Scientist: The target is an NAD-dependent epimerase/dehydratase family protein from Alphaproteobacteria, possibly just one domain of it.

Target sequence: MTTLAVTGGTGFVGSHVLRIAAENGVTVRALARSPQPALPGVAWVQGSLSDSDSLARLVEGTDAVLHIAGVINARTRAEFDAGNVAGTAALLDAARAAGVGRFVNVSSLAAREPLLSAYGASKASAEALVTASGLDWDIIRPPGVYGPGDRETLALFQMVKTGVALLPTRGRISMIEVGDLARALLAVTAAPAARSTAEIDDATNADGQRGITHVDFARAIGTALDKRPRLITAPPWLVKTAATADTSLARLSNRLPKLSHDRARYLMHPDWVAQGDNLASRGIWTPQVALADGLAATARWYRDAGWL

Starting binder, a 70-residue minibinder: MTREEAEELARHLSEMIPDANDDDDDDDDDDEKAREMERKFEELKRALGPAAAVKLQLKAIFEVAFERSN

The two are predicted to dock like this:
Amino acid sequence: MTTLAVTGGTGFVGSHVLRIAAENGVTVRALARSPQPALPGVAWVQGSLSDSDSLARLVEGTDAVLHIAGVINARTRAEFDAGNVAGTAALLDAARAAGVGRFVNVSSLAAREPLLSAYGASKASAEALVTASGLDWDIIRPPGVYGPGDRETLALFQMVKTGVALLPTRGRISMIEVGDLARALLAVTAAPAARSTAEIDDATNADGQRGITHVDFARAIGTALDKRPRLITAPPWLVKTAATADTSLARLSNRLPKLSHDRARYLMHPDWVAQGDNLASRGIWTPQVALADGLAATARWYRDAGWL
Amino acid sequence: MTREEAEELARHLSEMIPDANDDDDDDDDDDEKAREMERKFEELKRALGPAAAVKLQLKAIFEVAFERSN
């Protein structure tokens, strides 16, 4: 019986990992800052990435570590690094001290372009710690992740529901349904380490190319909602200026900008398409949730939850 | 620059943006056209400041987009 140490188990991706691990009979020890309701197959460890005693309790006697936890929203590079770099370093130290060699790091496709955002830079720095660790590591870089409980894609669903979607003029993206991602992460942790960094997606191939354009993604959400939204695009020069204006206004009101310079650079980047074979050469996973089906199921979940 | 001139410039820029709702939408790989649009928008920013230029340009983009649907 495999016992898995998990960080980020209370987050969007992590909660689906815990659910699927239980369905598969995998015993999980999961880190949480606050008390959590009992879940079958899950032993909660109260603590944080900054609490070395809690990390020691988390990893002691486990067979593998799955590191999902990370900061996705912050004002400064230092704030991202405190969560993503220092947190990863602390967890790696705990795994080494406990003699737990198997370590799977959940990074992001943003790490491929560390100059575009503080988030991407912090994830790339965390990856460097993992690759230098000497452990039996793997790094998975998910693309855009969507599904039940996701608040990031929800905004586009809400926009499409109104009948209008404002989108970047250019760009292709990869996506993956969160259940499929959770299955991939569990499959990688159960497999021998490849000591590789892998980008994965749902294998969407639109208009003869891997991934999907922003426009066609919004159109696919429209289909999931039985809507045909008016599609309106914003060129890079407008997105850049909007980011500058919002940053100035946010400073005056002492809030985080809704459209930061980092987010603008991310949105304007033409290529967020996953590369590689979706772990096919390892024979451990294939995507099972096609984009149309996943978006339809996510839309139903949003409606049932009262989010749409 | 007058208010009317700014509105006309924003509308012109909006008309240069490819229609995302058009199935045979041309790929905007013309670097010269993209640089021309950016230069014209810089005129608008200089005249109005960044926030007002964005607001005016978005209004024009929406107006042109809805006109194209008719």

What is the site like?

Colleague: It is largely hydrophobic. The starting binder's three helices meet a target helix bearing W237, L238 and T241, and strands bearing V164 and I232. All structures and outcomes here come from computer modelling, and none is confirmed by experiment.

Scientist: With that binder as the reference, do the replacements N21->S, E38->I, F41->Y and F62->Y together weaken predicted binding?

Colleague: Yes, greatly, and the mutant cannot be placed reliably. In the reference, binder N21 hydrogen-bonds to the target backbone at L231, E38 and F41 in helix 2 lean on W237, and F62 in helix 3 covers V164 and I232. Tyrosine hydroxyls may suit those greasy surfaces poorly, but no single replacement can be blamed.

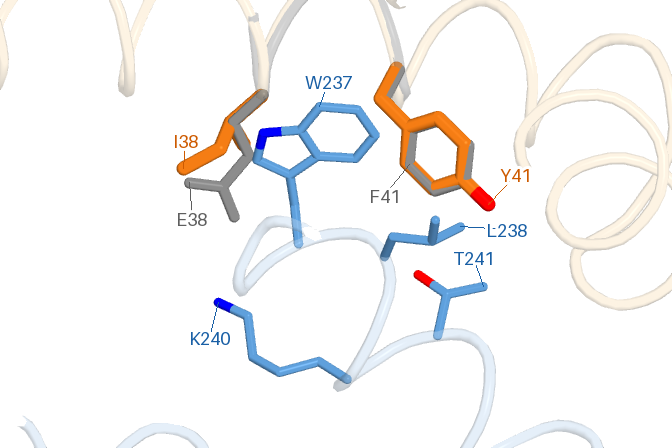
F41->Y and E38->I near target W237, L238 and T241, with old side chains gray, new ones orange and target residues blue. These views use one predicted model apiece and draw its polar contacts as dashes; the text goes by what most predictions agree on, which may be fewer bonds.

Scientist: Is the interaction likely to be reinforced by M37->Y?

Colleague: No, likely badly undermined, leaving the docking uncertain. Binder M37, in helix 2, rests against target W237. A rigid ring may not fit where flexible methionine does.

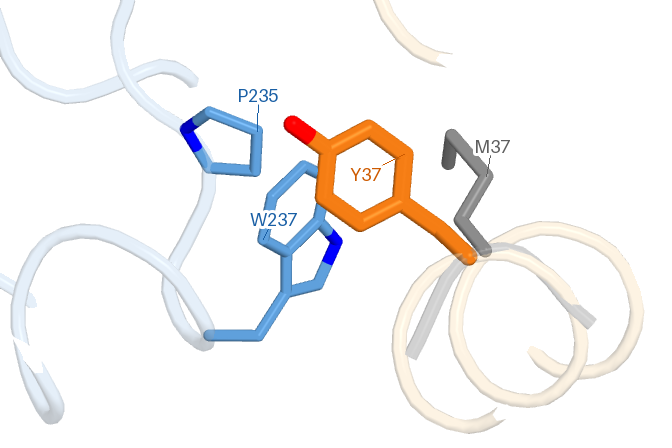
M37->Y beside target P235 and W237.

Scientist: True or false: combining L13->I, V54->A, L58->S and F62->L weakens predicted binding.

Colleague: True, severely, and no dependable complex emerges. Binder L13 in helix 1 touches target W237, while V54, L58 and F62 in helix 3 cover a surface including L238 and V164. Shrinking those helix 3 side chains plausibly removes hydrophobic packing, though the effects cannot be separated.

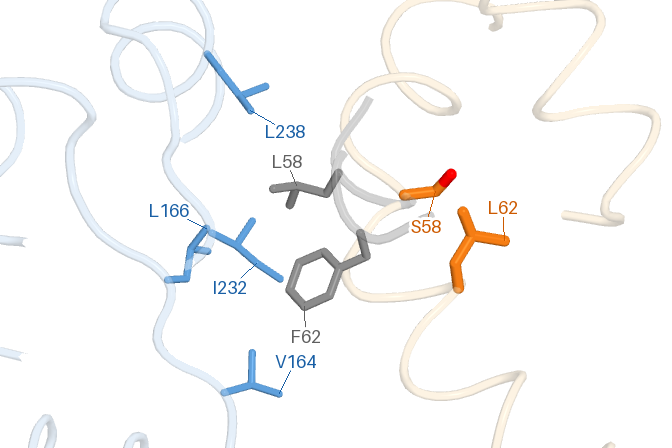
F62->L and L58->S near target V164, L166, I232 and L238.

Scientist: Does P18->H weaken predicted binding?

Colleague: No, it strengthens it greatly, and this mutant becomes the reference. The helix 1 proline has no consistent target contact, whereas histidine hydrogen-bonds to target R230 and lies against it and I232. Binder I17 also reaches W237, and N21 gains I232 and a hydrogen bond to the T233 backbone, although M37 leaves W237. Removing proline may also let the helix settle better.

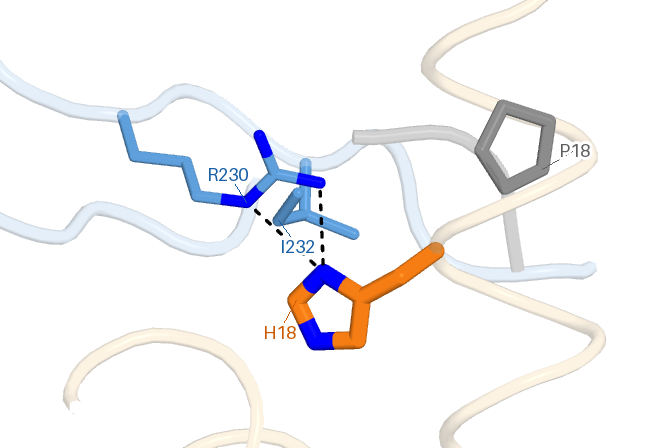
P18->H beside target R230 and I232.

Scientist: Is the interaction likely to be reinforced by L58->I?

Colleague: No, likely left as is, so we keep leucine. It grazes target L166 and L238 from helix 3, while isoleucine sits more firmly on L166. Either hydrophobic shape seems acceptable.

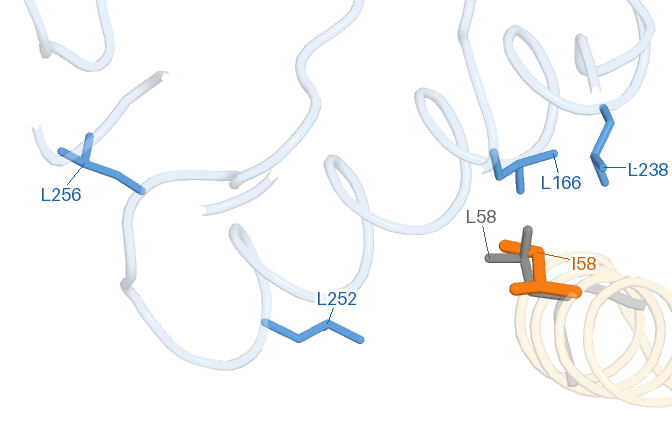
L58->I near target L166 and L238.

Scientist: True or false: A34->E makes the binder weaker in the predictions.

Colleague: False; binding barely shifts, and the reference stands. Alanine in helix 2 only brushes target W237. Glutamate hydrogen-bonds to it, and the backbone of binder N21 bonds to target R170, yet these additions bring no clear benefit.

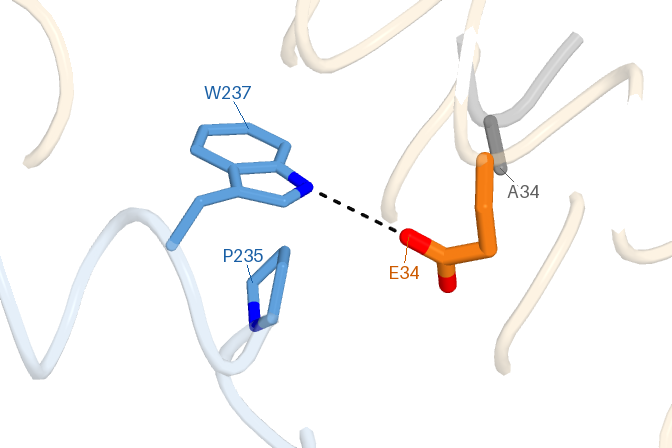
A34->E beside target P235 and W237.

Scientist: Does F66->H weaken predicted binding?

Colleague: No, it looks unaffected, and the reference stays. Phenylalanine in helix 3 touches target T162 and V164, and histidine retains V164. A smaller, more polar ring apparently suffices.

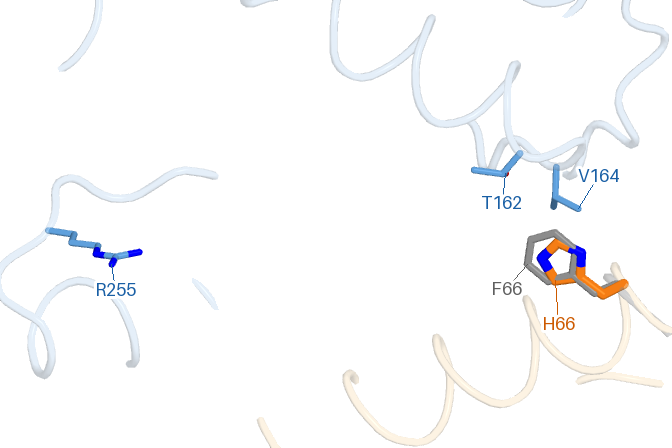
F66->H near target T162 and V164.

Scientist: Is the interaction likely to be reinforced by L13->F?

Colleague: No, likely heavily undermined, with no trustworthy placement on the target. The helix 1 leucine nestles against target W237. Phenylalanine is hydrophobic too, so shape is the probable problem.

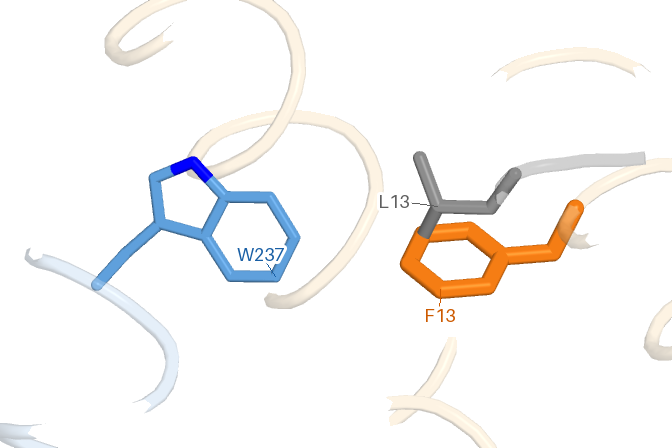
L13->F beside target W237.

Scientist: True or false: D30->A lowers predicted affinity.

Colleague: False; it hardly moves, and we keep aspartate. Neither side chain makes lasting target contact from this helix 2 position, which probably explains why the charge is dispensable.

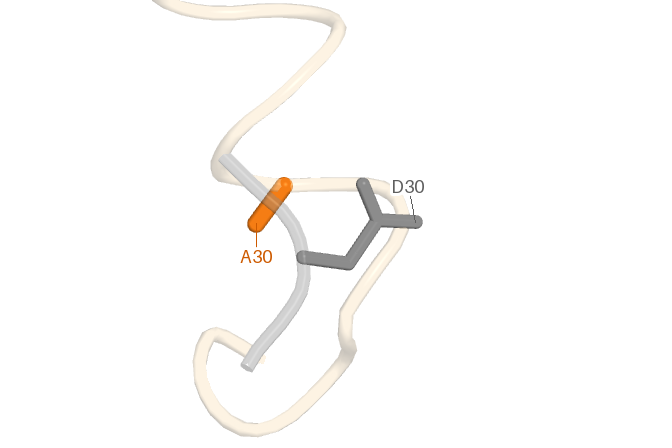
D30->A, with no target residue close enough to draw.

Scientist: Does D22->K weaken predicted binding?

Colleague: Yes, sharply. Binder D22, in helix 1, forms a salt bridge with target R230. Lysine has no stable contact, and binder L13 loses W237 while M37 regains it. Losing the negative charge opposite the arginine is the likely cause.

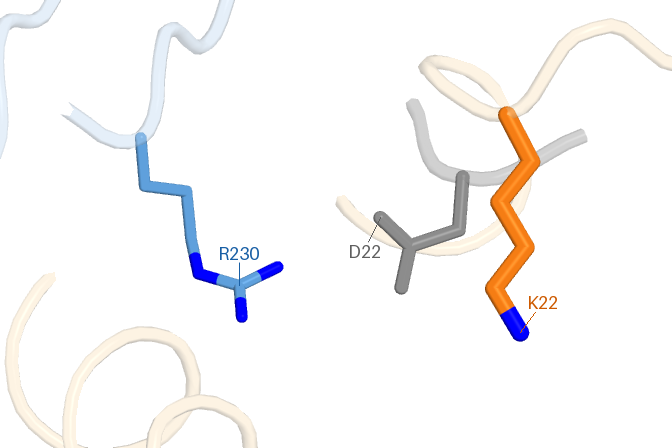
D22->K near target R230.

Scientist: Is the interaction likely to be reinforced by D22->S, K45->N, P50->I and R68->Q together?

Colleague: No, likely much undermined, and the binder's position becomes uncertain. In the reference, K45 in helix 2 touches target T241, P50 in helix 3 skims T241 and A245, and R68 lies against R230 despite their like charges. Serine cannot supply the D22 salt bridge, which fits the lysine result, but the other replacements may contribute.

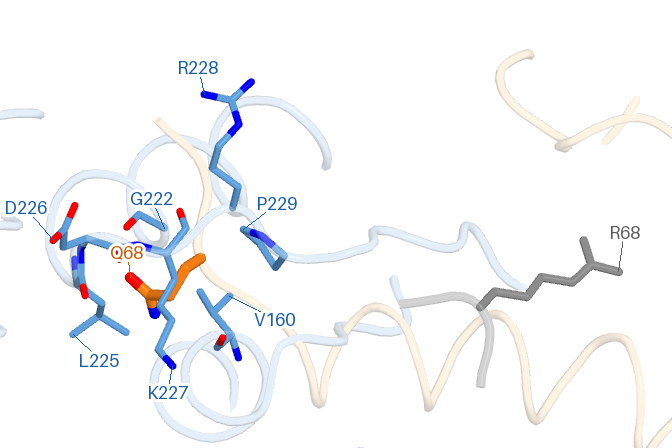
R68->Q near target D226, K227, R228 and P229.

Scientist: True or false: A34->E, K45->V, A65->G and F66->H together make a weaker predicted binder.

Colleague: False, it becomes stronger, and this mutant is the new reference. E34 now hydrogen-bonds to and rests on target W237, and H66 bonds to the T162 backbone while touching T162 and V164. V45 and, in helix 3, G65 loosen their predecessors' contacts with T241 and V164, respectively. Elsewhere, binder D24 forms a salt bridge with target R170, M37 returns to W237, and F62 reaches M159.

Scientist: Which replacement deserves the credit?

Colleague: That is unresolved. A34->E and F66->H each change little alone, and the other two never appear singly.

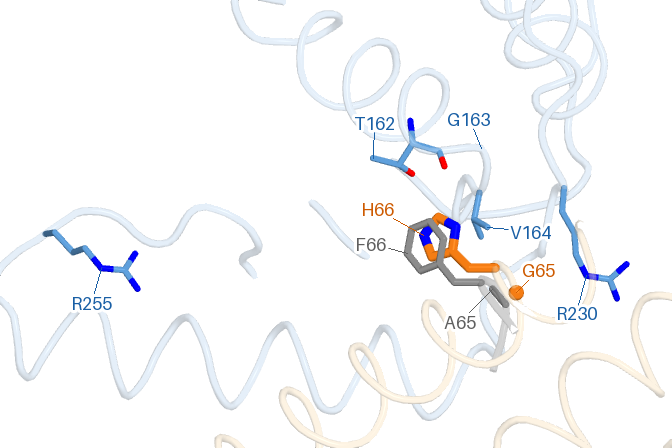
F66->H and A65->G near target T162, G163, V164 and R230.

Scientist: Do E34->L, V54->Y, F62->M and H66->L together weaken predicted binding?

Colleague: Yes, greatly. The leucines cannot make the side-chain hydrogen bonds to target W237 and T162, and M62 keeps V164 but loses M159. Bulky Y54 trades T241 for L238 and A245, binder P50 and A51 gain contacts along that target helix, and L13 loses W237. The new packing apparently fails to offset the losses, though individual blame is unclear.

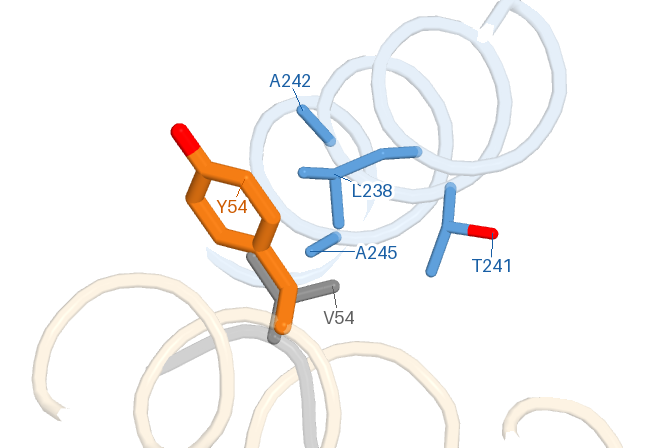
V54->Y near target L238, T241, A242 and A245.

Scientist: Is the interaction likely to be reinforced by A51->G?

Colleague: No, likely much the same, so alanine stays. Its methyl group in helix 3 touches target L249, while glycine merely grazes A245. That contact seems to matter little.

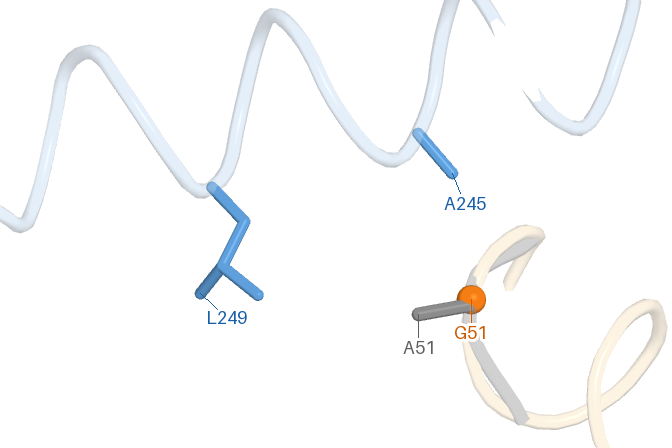
A51->G near target A245 and L249.

Scientist: True or false: Q57->T weakens the modelled binding.

Colleague: False; it barely changes, and we keep glutamine. Both side chains meet target L238 from helix 3. The salt bridge from binder D24 to target R170 disappears, suggesting it is not essential.

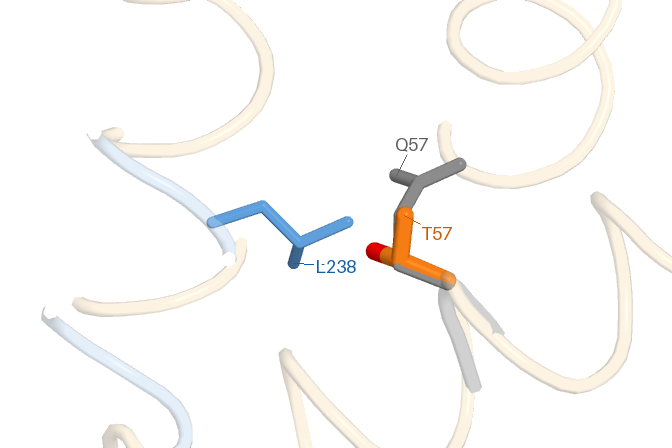
Q57->T beside target L238.

Scientist: Does E38->Q weaken predicted binding?

Colleague: No, it looks unaffected, and the reference stands. Both similarly shaped side chains lie against target W237, so packing probably matters more than charge here.

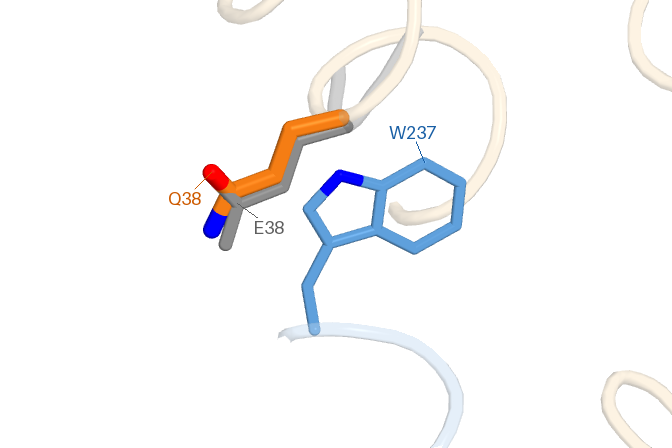
E38->Q beside target W237.

Scientist: Is the interaction likely to be reinforced by M37->I?

Colleague: No, likely undermined by a wide margin. Isoleucine still touches target W237, but binder L13 loses that contact and D24 loses R170. The contacts don't fully explain so large a drop. Since tyrosine also fares badly, this position may need a flexible, unbranched chain.

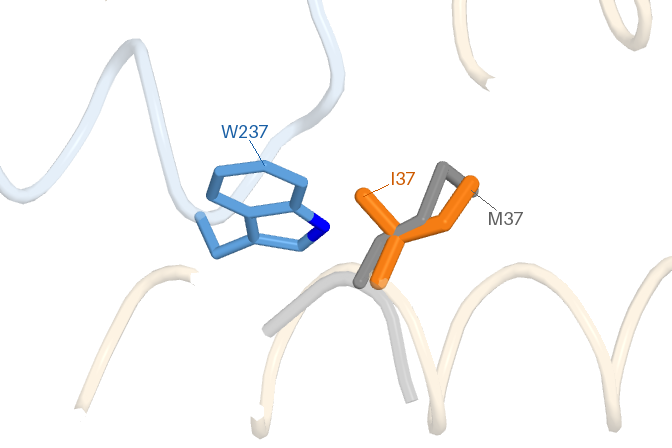
M37->I beside target W237.

Scientist: Which design is best overall?

Colleague: The one carrying P18->H, A34->E, K45->V, A65->G and F66->H. It has a confidently modelled interface and is predicted to bind far better than the start.

Final sequence: MTREEAEELARHLSEMIHDANDDDDDDDDDDEKEREMERKFEELVRALGPAAAVKLQLKAIFEVGHERSN

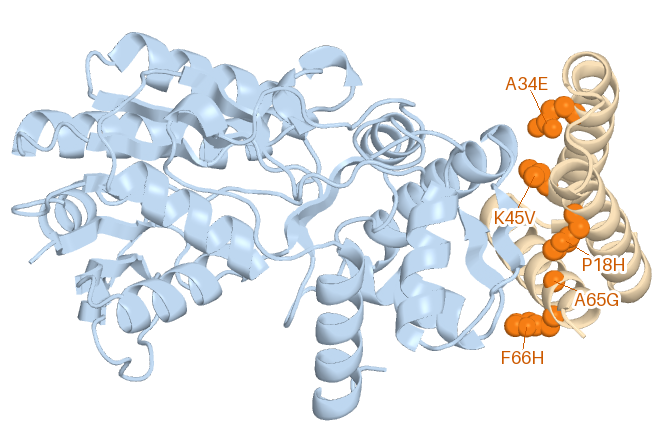
The final complex, with the target pale blue, the binder pale orange and side chains that differ from the start as orange spheres.

Scientist: So what does this target want from a binder?

Colleague: The predictions favor a close fit around target W237, with leucine at binder position 13 and methionine at 37, alongside I17, E34 and F41. Opposite target R230, they favor histidine at 18 and a negative charge at 22. Binder V54 and F62 cover hydrophobic target surface, and H66 adds a hydrogen bond, though evidence for their benefit comes only from combined replacements. Positions 30, 38, 51, 57 and 58 tolerate the modest changes tried. The predictions argue against proline at 18, lysine at 22, aromatic rings at 13 or 37, and isoleucine at 37.